Editing a minibinder against a bacterial RNA 2',3'-cyclic phosphodiesterase

The target was a bacterial RNA 2',3'-cyclic phosphodiesterase.

Target sequence: MRLFIAIELPEPLKDRLERLKTNLPGATWTRRDTYHLTLRFLGDDIAEARLPELRAALAAVQMPAFDVTLRGVGRFPPQTRRPARVLWVGITPNPPLPRLYRAVENAVTGLGFPADDHDFSGHITLARFKSTQPEPSVEAFLKHHADFRADPFPAGAFHLFSSALTPQGARYAALAEFPLTFA

Starting minibinder: QLPEDIPLADLLFDLIFTEEDAKYFKEFLKARGLSKSDLYGAFSKEEAAKFLDDFFEFYQAQKKKEAQ

Modelled complex:
Amino acid sequence: MRLFIAIELPEPLKDRLERLKTNLPGATWTRRDTYHLTLRFLGDDIAEARLPELRAALAAVQMPAFDVTLRGVGRFPPQTRRPARVLWVGITPNPPLPRLYRAVENAVTGLGFPADDHDFSGHITLARFKSTQPEPSVEAFLKHHADFRADPFPAGAFHLFSSALTPQGARYAALAEFPLTFA
Amino acid sequence: QLPEDIPLADLLFDLIFTEEDAKYFKEFLKARGLSKSDLYGAFSKEEAAKFLDDFFEFYQAQKKKEAQ
């Protein structure tokens, strides 16, 4: 199984992200039903028999629910001389989010998954590119949306997802939900 | 802004999105003598960008060969 751990976005926020879509040469835009805030990619070849231990370890992660605010747009890589690979929406600095990331990271490394230890800031992917040449319209897009901002949304849970790759892109299924708590 | 270090595996999860992407990525890793485990760890943004440039050059070259 191909598995990842993420926070879902509320429907109004997905509608807001849909309004960013435009004609941008070479872009494959994220489908509305696949917007998410990734906490951890687990891998491609995970045995289904491992799901009970994953659910148990992730269910032990407990922390207060917190608000997330999307802000700004960017690209990877940042150098404009390179072809863009990802366009993303950023997240306003939010200490609970890196803490949740670290708690999830510790839970999965305790099960023997490879460490992916780094400073976490999070993002929402808007578009992907496979081009071998830079596209100048990307810089215009980033400038036009530099002040993008959405209303805060509550991160009240995180999920374990499966991902199935198809000719048209990935399809996600929520396998489990892990509620956060109110303080 | 993304952090200075980025987990290449998470970035590739975003970018390997179709069956075709996965097919060419497996071929690319094989051609480079790499495994999926080699993708974990801290990569500079420059190292990750170079890896992706190389992959998508490979990707587009394979697409051209298969189209002929």
């Amino acid at each position: 199984m191909r598995l990842f751990i993420a926070i879902e976005l509320p429907e109004p926020l997905k509608d807001r992200l849909e309004r960013l879509k435009t004609n941008l040469p070479g872009a494959t835009w994220t489908r509305r039903d696949t917007y998410h805030l990734t906490l951890r990619f687990l891998g491609d070849d995970i045995a289904e028999a491992r799901l009970p231990e994953l659910r148990a370890a992730l269910a032990a992660v407990q922390m207060p629910a917190f608000d997330v605010t999307l802000r700004g747009v960017g690209r990877f890589p940042p150098q404009t001389r390179r072809p863009a690979r990802v366009l993303w929406v950023g997240i306003t600095p939010n200490p609970p989010l890196p803490r949740l990331y670290r708690a999830v990271e510790n839970a999965v490394t305790g099960l023997g998954f490879p460490a992916d230890d780094h400073d976490f800031s999070g993002h929402i992917t808007l578009a992907r590119f496979k081009s071998t040449q830079p596209e100048p319209s990307v810089e215009a897009f980033l400038k036009h949306h530099a002040d993008f901002r959405a209303d805060p949304f509550p991160a009240g849970a995180f999920h374990l997802f499966s991902s199935a790759l198809t000719p048209q892109g990935a399809r996600y299924a929520a396998l489990a939900e892990f509620p956060l708590t109110f303080a | 802004q993304l952090p200075e270090d980025i987990p290449l595996a998470d970035l590739l999860f975003d970018l390997i999105f179709t069956e075709e992407d996965a097919k060419y990525f497996k071929e690319f890793l094989k051609a480079r003598g790499l495994s999926k485990s080699d993708l974990y760890g801290a990569f500079s943004k420059e190292e990750a960008a170079k890896f992706l440039d190389d992959f998508f050059e490979f990707y587009q070259a394979q697409k051209k060969k298969e189209a002929q």

All structures and binding changes here were predicted by computer, and none was measured.

The first mutant changed the binder's Ala9 to Leu, Asp10 to Thr and Thr18 to Val, and its predicted interaction was far weaker than that of the starting baseline. Val18 settled against target Arg128, while binder Phe17 lost both that contact and its backbone hydrogen bond with target Ala170. A shift in this binder loop may explain the drop.

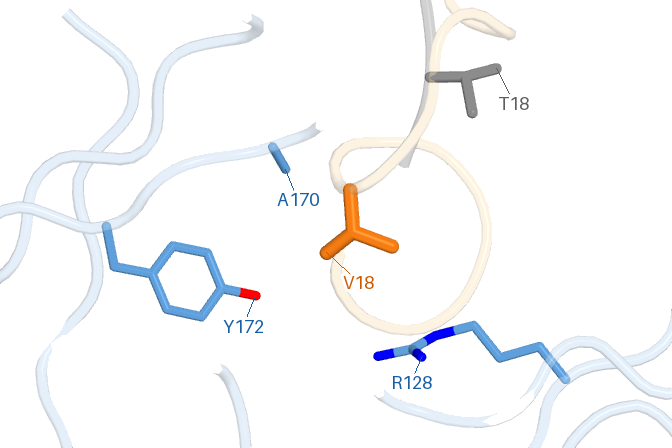
Thr18 to Val near target Arg128, Ala170 and Tyr172, with the old binder overlaid on the new pose, the old side chain gray, the new one orange and target residues blue. Dashes in these pictures mark polar contacts in a single prediction; some don't hold up in repeat predictions, and the text doesn't count them.

Ala49 to Val, Glu57 to Arg and Gln60 to Ser probably made a worse binder. Val49 reached target Phe76, but binder Leu52 lost touch with target Phe76 and Arg85, suggesting that the branched valine disturbed its neighbors. The short Ser60 lacked glutamine's hydrogen bond to the backbone of target Lys130.

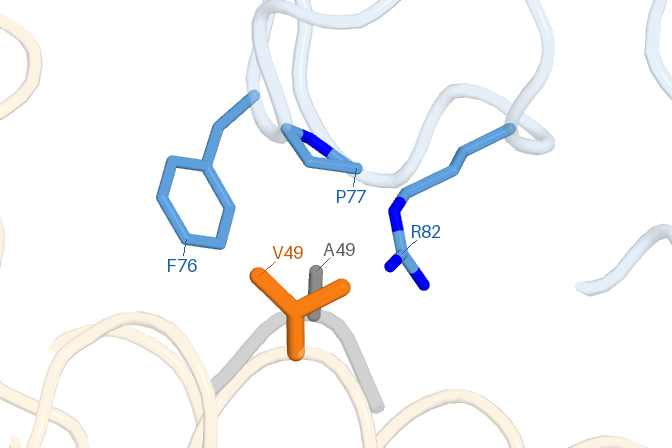
Ala49 to Val beside target Phe76, Pro77 and Arg82.

Carrying Gln1 to Lys, Glu46 to Asp and Ala48 to Leu, the modelled complex appeared less stable than the baseline. The shorter Asp46 traded salt bridges with target Arg81 and Arg82 for a hydrogen bond to target Gln79. Leu48 met target Phe76 as alanine had, adding bulk without a new partner.

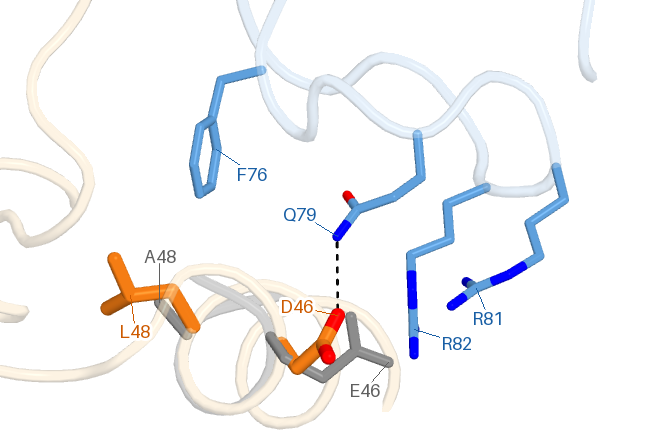
Glu46 to Asp and Ala48 to Leu near target Phe76, Gln79, Arg81 and Arg82.

The mutant with Asp5 to Lys, Pro7 to Ser and Ala42 to Gly was predicted to associate more readily and became the baseline. Lys5 lay against target His118 and hydrogen-bonded through its backbone to target Asp119. Ser7 added a hydrogen bond to target Asp116, and Gly42 paired backbones with target Asp117. Trading an acid for a base and adding a hydroxyl plausibly suited this acidic target loop.

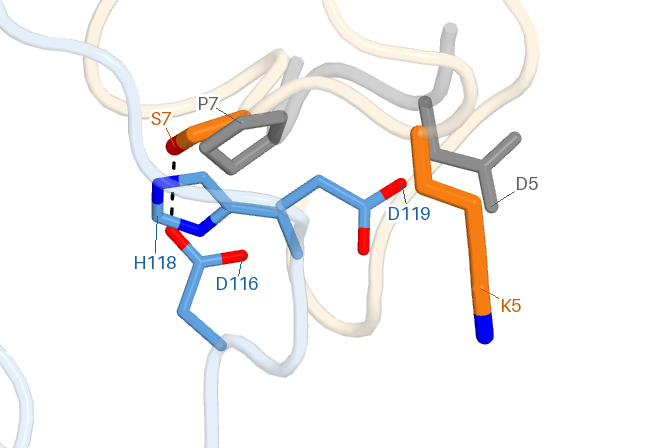
Asp5 to Lys and Pro7 to Ser beside target Asp116, His118 and Asp119.

With Asp14 to Glu, Phe17 to Gln and Tyr40 to Phe, the computed complex seemed more tightly bound, and this became the baseline. The longer Glu14, in the first helix, gave up target His123 but kept Thr125, reached His36 and Thr38, and formed a salt bridge with Arg128. Gln17 preserved the backbone bond with target Ala170, and Phe40 added contact with target Arg40. No edit could be credited alone.

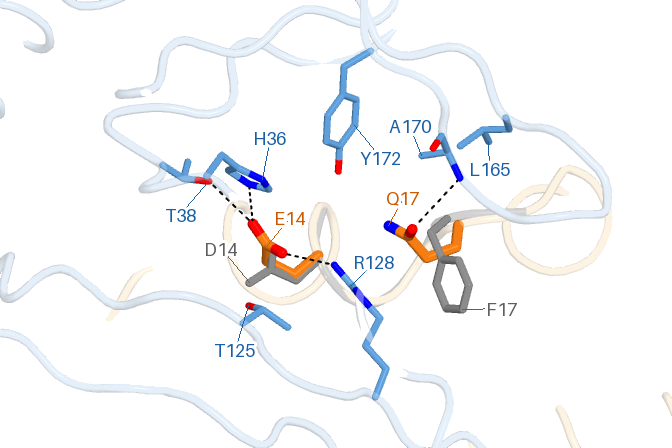
Asp14 to Glu and Phe17 to Gln among target His36, Thr38, Thr125, Arg128 and Ala170.

Glu4 to Trp, Ser7 to Tyr and Phe56 to Met weakened the predicted interaction. Trp4 left target Asp119 for Phe76, Val86 and His123, Tyr7 lacked serine's hydrogen bond, and binder Lys5 lost its backbone bonds to target Asp119. The large rings may have displaced the binder's N-terminal loop. Met56 retained phenylalanine's partners.

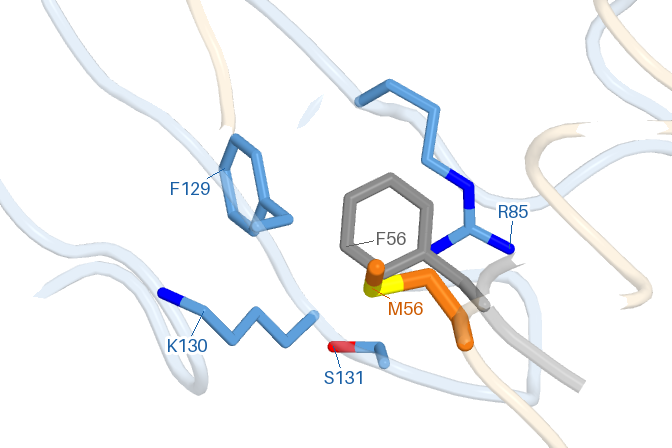
Phe56 to Met beside target Arg85 and Lys130.

Leu2 to Phe, Ile16 to Val and Glu19 to Pro were probably neutral together, leaving the baseline in place. Binder position 2 had no lasting contact either way, and Val16 kept the backbone hydrogen bond to target Arg2. Pro19 extended its contact from target Leu165 to Thr166 and Pro167 without evident benefit.

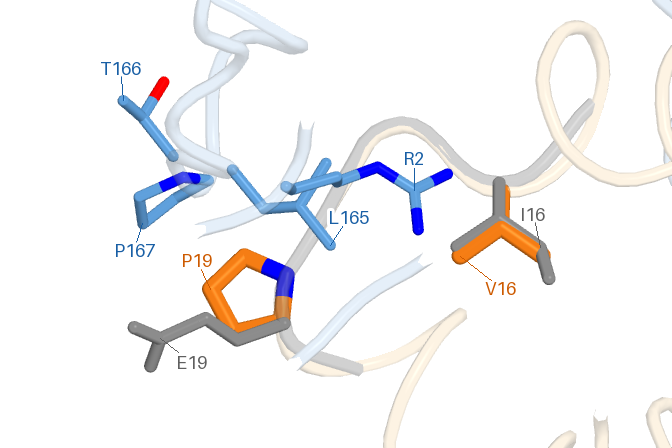
Ile16 to Val and Glu19 to Pro near target Arg2, Leu165, Thr166 and Pro167.

Carrying Glu46 to Val, Phe56 to Tyr and Gln60 to Leu, the modelled complex appeared about as stable as the baseline. Val46 gave up the salt bridges to target Arg81 and Arg82, and Leu60 exchanged the bond to target Lys130 for contact with Thr132. Those polar links thus looked dispensable, although a new hydrogen bond from binder Tyr59 to target Lys130 may have compensated.

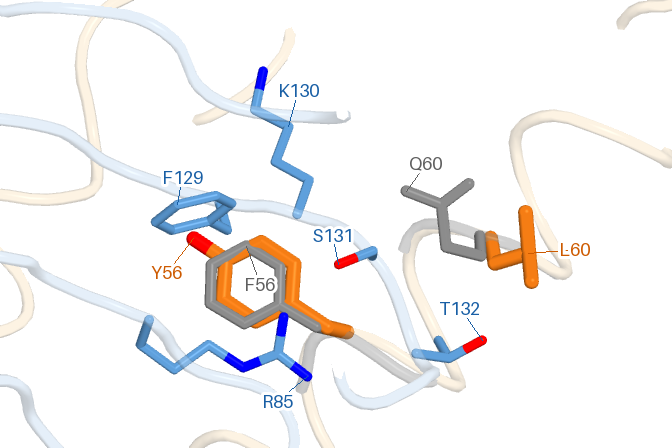
Phe56 to Tyr and Gln60 to Leu near target Arg85, Lys130 and Thr132.

The mutant with Glu19 to Pro, Ala22 to Leu and Phe56 to Tyr was expected to associate about as readily as the baseline. Pro19 and Leu22 both rested on target Leu165, while Tyr56 stayed against target Arg85 and Lys130. Extra nonpolar contact around target Leu165 apparently added little.

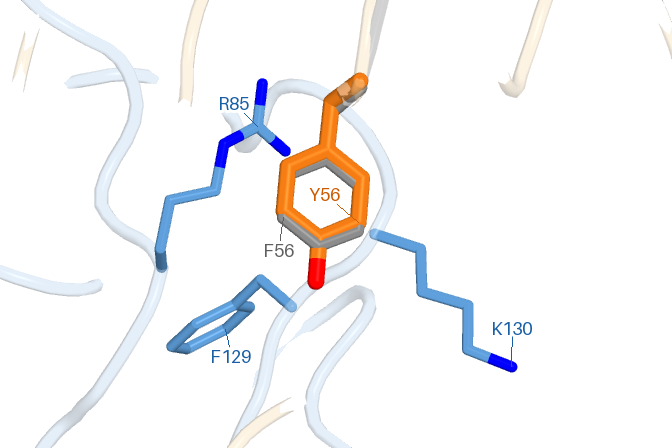
Phe56 to Tyr beside target Arg85, Phe129 and Lys130.

With Phe40 to Met, Lys45 to Arg and Ala49 to Val, the computed complex seemed more loosely bound. Met40 lost the ring's contact with target Arg40, though Arg45 gained target Pro78. Val49 kept alanine's partners, but binder Ala48 parted from target Phe76, again hinting that valine unsettled the third helix.

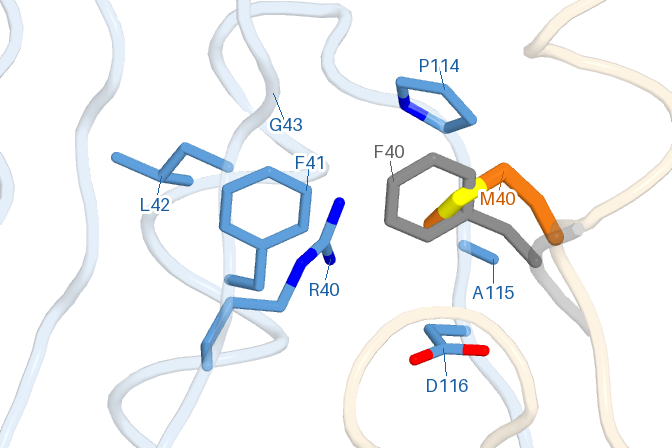
Phe40 to Met near target Arg40, Pro114 and Asp116.

Glu14 to Ala, Leu15 to Ile and Phe56 to Met left the predicted interaction about as strong as the baseline's. Ala14 shed glutamate's side-chain bonds, keeping its backbone bond to target Arg128, and Ile15 retained only target Val86. The contacts did not explain this tolerance, which cautioned against crediting Glu14 for the earlier gain.

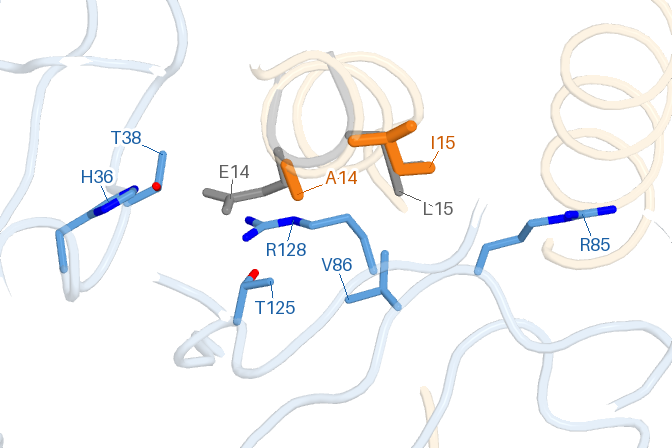
Glu14 to Ala and Leu15 to Ile near target His36, Thr38, Val86, Thr125 and Arg128.

Ala9 to Ser, Asp21 to Glu and Lys50 to Arg probably made a neutral change. Ser9 gained a hydrogen bond to target Asp116, and Glu21 preserved the salt bridge with target Lys130. Arg50 brought positive charge close to target Arg82, perhaps offsetting any gain.

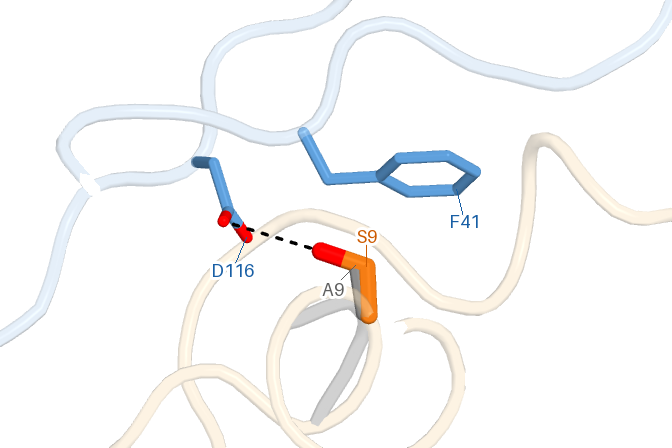
Ala9 to Ser beside target Phe41 and Asp116.

Carrying Ala49 to Gln, Phe56 to Tyr and Tyr59 to Met, the modelled complex appeared as stable as the baseline. Met59 only grazed target Lys130, and binder Glu46 lost its salt bridges. Gln49 kept target Phe76, Pro77 and Arg82, so any trouble with valine was more likely its branching near the helix backbone than its size.

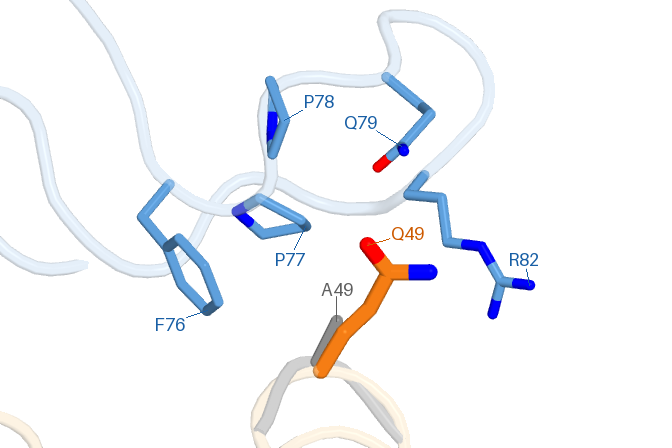
Ala49 to Gln beside target Phe76, Pro77 and Arg82.

The mutant with Ile6 to Val, Leu12 to Phe and Gln17 to Pro was predicted to associate less readily than the baseline. Val6 still touched target Phe76, Phe12 found no partner, and Pro17 kept target Arg128 and Ala170. Binder Ala49 lost target Phe76, but the contacts offered no clear cause.

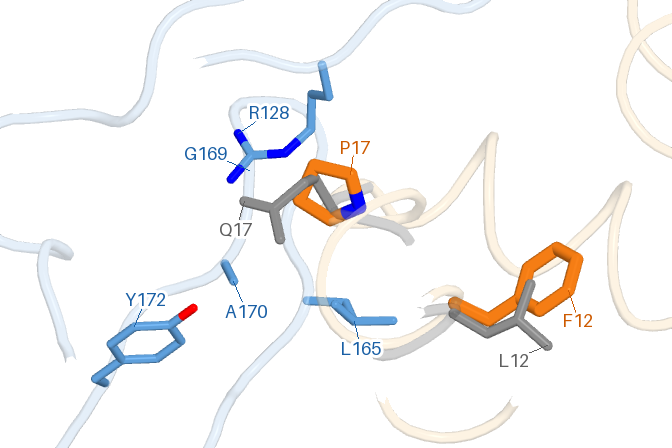
Leu12 to Phe and Gln17 to Pro, shown with target Arg128, Leu165 and Ala170.

With Phe13 to Leu, Gln17 to Trp and Lys50 to Glu, the computed complex seemed just as tightly bound. Leu13 held target Phe4 and Phe41 but lost Tyr172. Trp17 spread onto target Thr34 and Gly169, and Glu50 formed a salt bridge with target Arg82. Gains and losses may have cancelled.

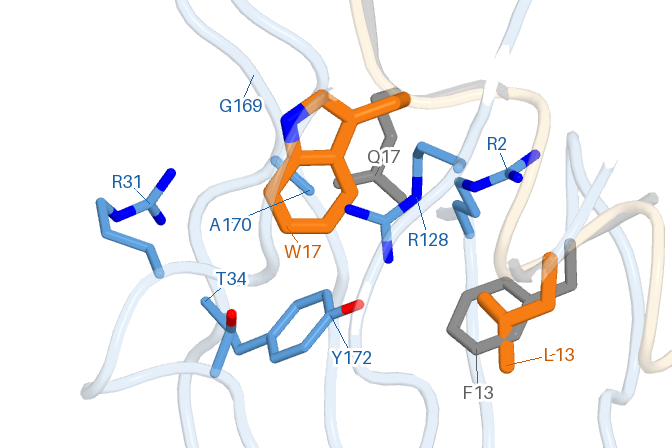
Phe13 to Leu and Gln17 to Trp near target Thr34, Arg128, Ala170 and Tyr172.

Ser7 to Asp, Glu14 to Pro and Phe56 to Met left the predicted interaction far weaker than the baseline's. Asp7 put negative charge beside target Asp116, and binder Lys5 again lost its bonds to target Asp119. Pro14 lacked glutamate's side-chain bonds, but so had the tolerated alanine. Charge repulsion and proline strain in the first helix were likelier causes, particularly as Met56 had appeared in a neutral mutant.

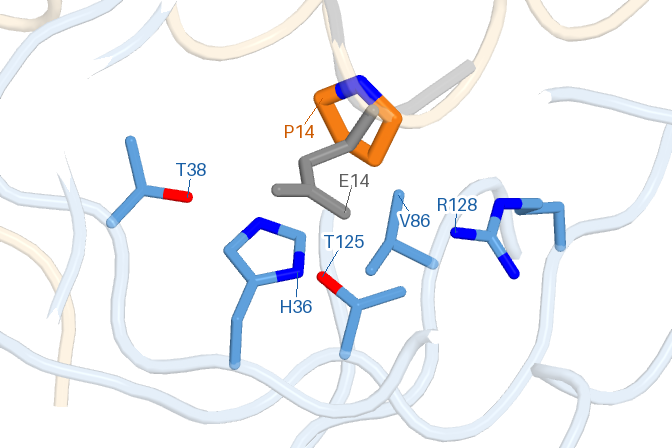
Glu14 to Pro near target His36, Thr38, Thr125 and Arg128.

The best predicted design carried Asp5 to Lys, Pro7 to Ser, Asp14 to Glu, Phe17 to Gln, Tyr40 to Phe and Ala42 to Gly, and its modelled interface was confident.

Final minibinder: QLPEKISLADLLFELIQTEEDAKYFKEFLKARGLSKSDLFGGFSKEEAAKFLDDFFEFYQAQKKKEAQ

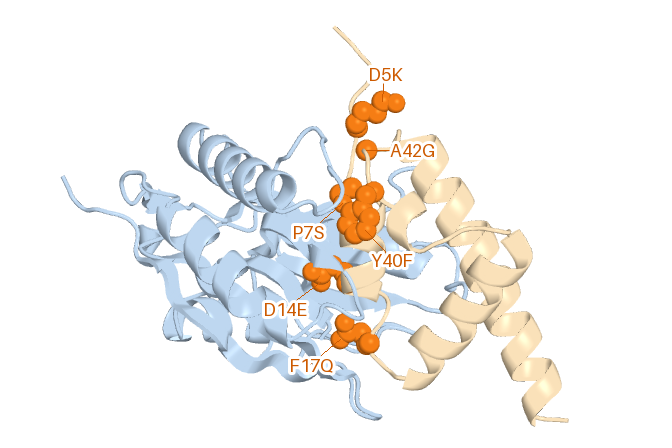
The final complex, with the target pale blue, the binder pale orange and changed side chains as orange spheres.

Although no edit was tested alone, the predictions favor a binder that follows the target's acidic loop from Asp116 to Asp119, with lysine at binder position 5, a small hydroxyl at 7, phenylalanine at 40 and glycine at 42. They favor backbone bonds from binder positions 14, 16 and 17 to target Arg128, Arg2 and Ala170. Glutamate suited position 14, though alanine passed, and glutamine or tryptophan served at 17. Nonpolar side chains at binder positions 6, 11, 48 and 52 covered target Phe76, one at 13 met target Phe4 and Phe41, and position 56 accepted an aromatic ring or methionine against target Arg85 and Lys130.

The predictions argue against an acid or a large ring at binder position 7, proline at 14, valine at 49, and edits that pull the binder's backbone away from target Asp119 or Ala170.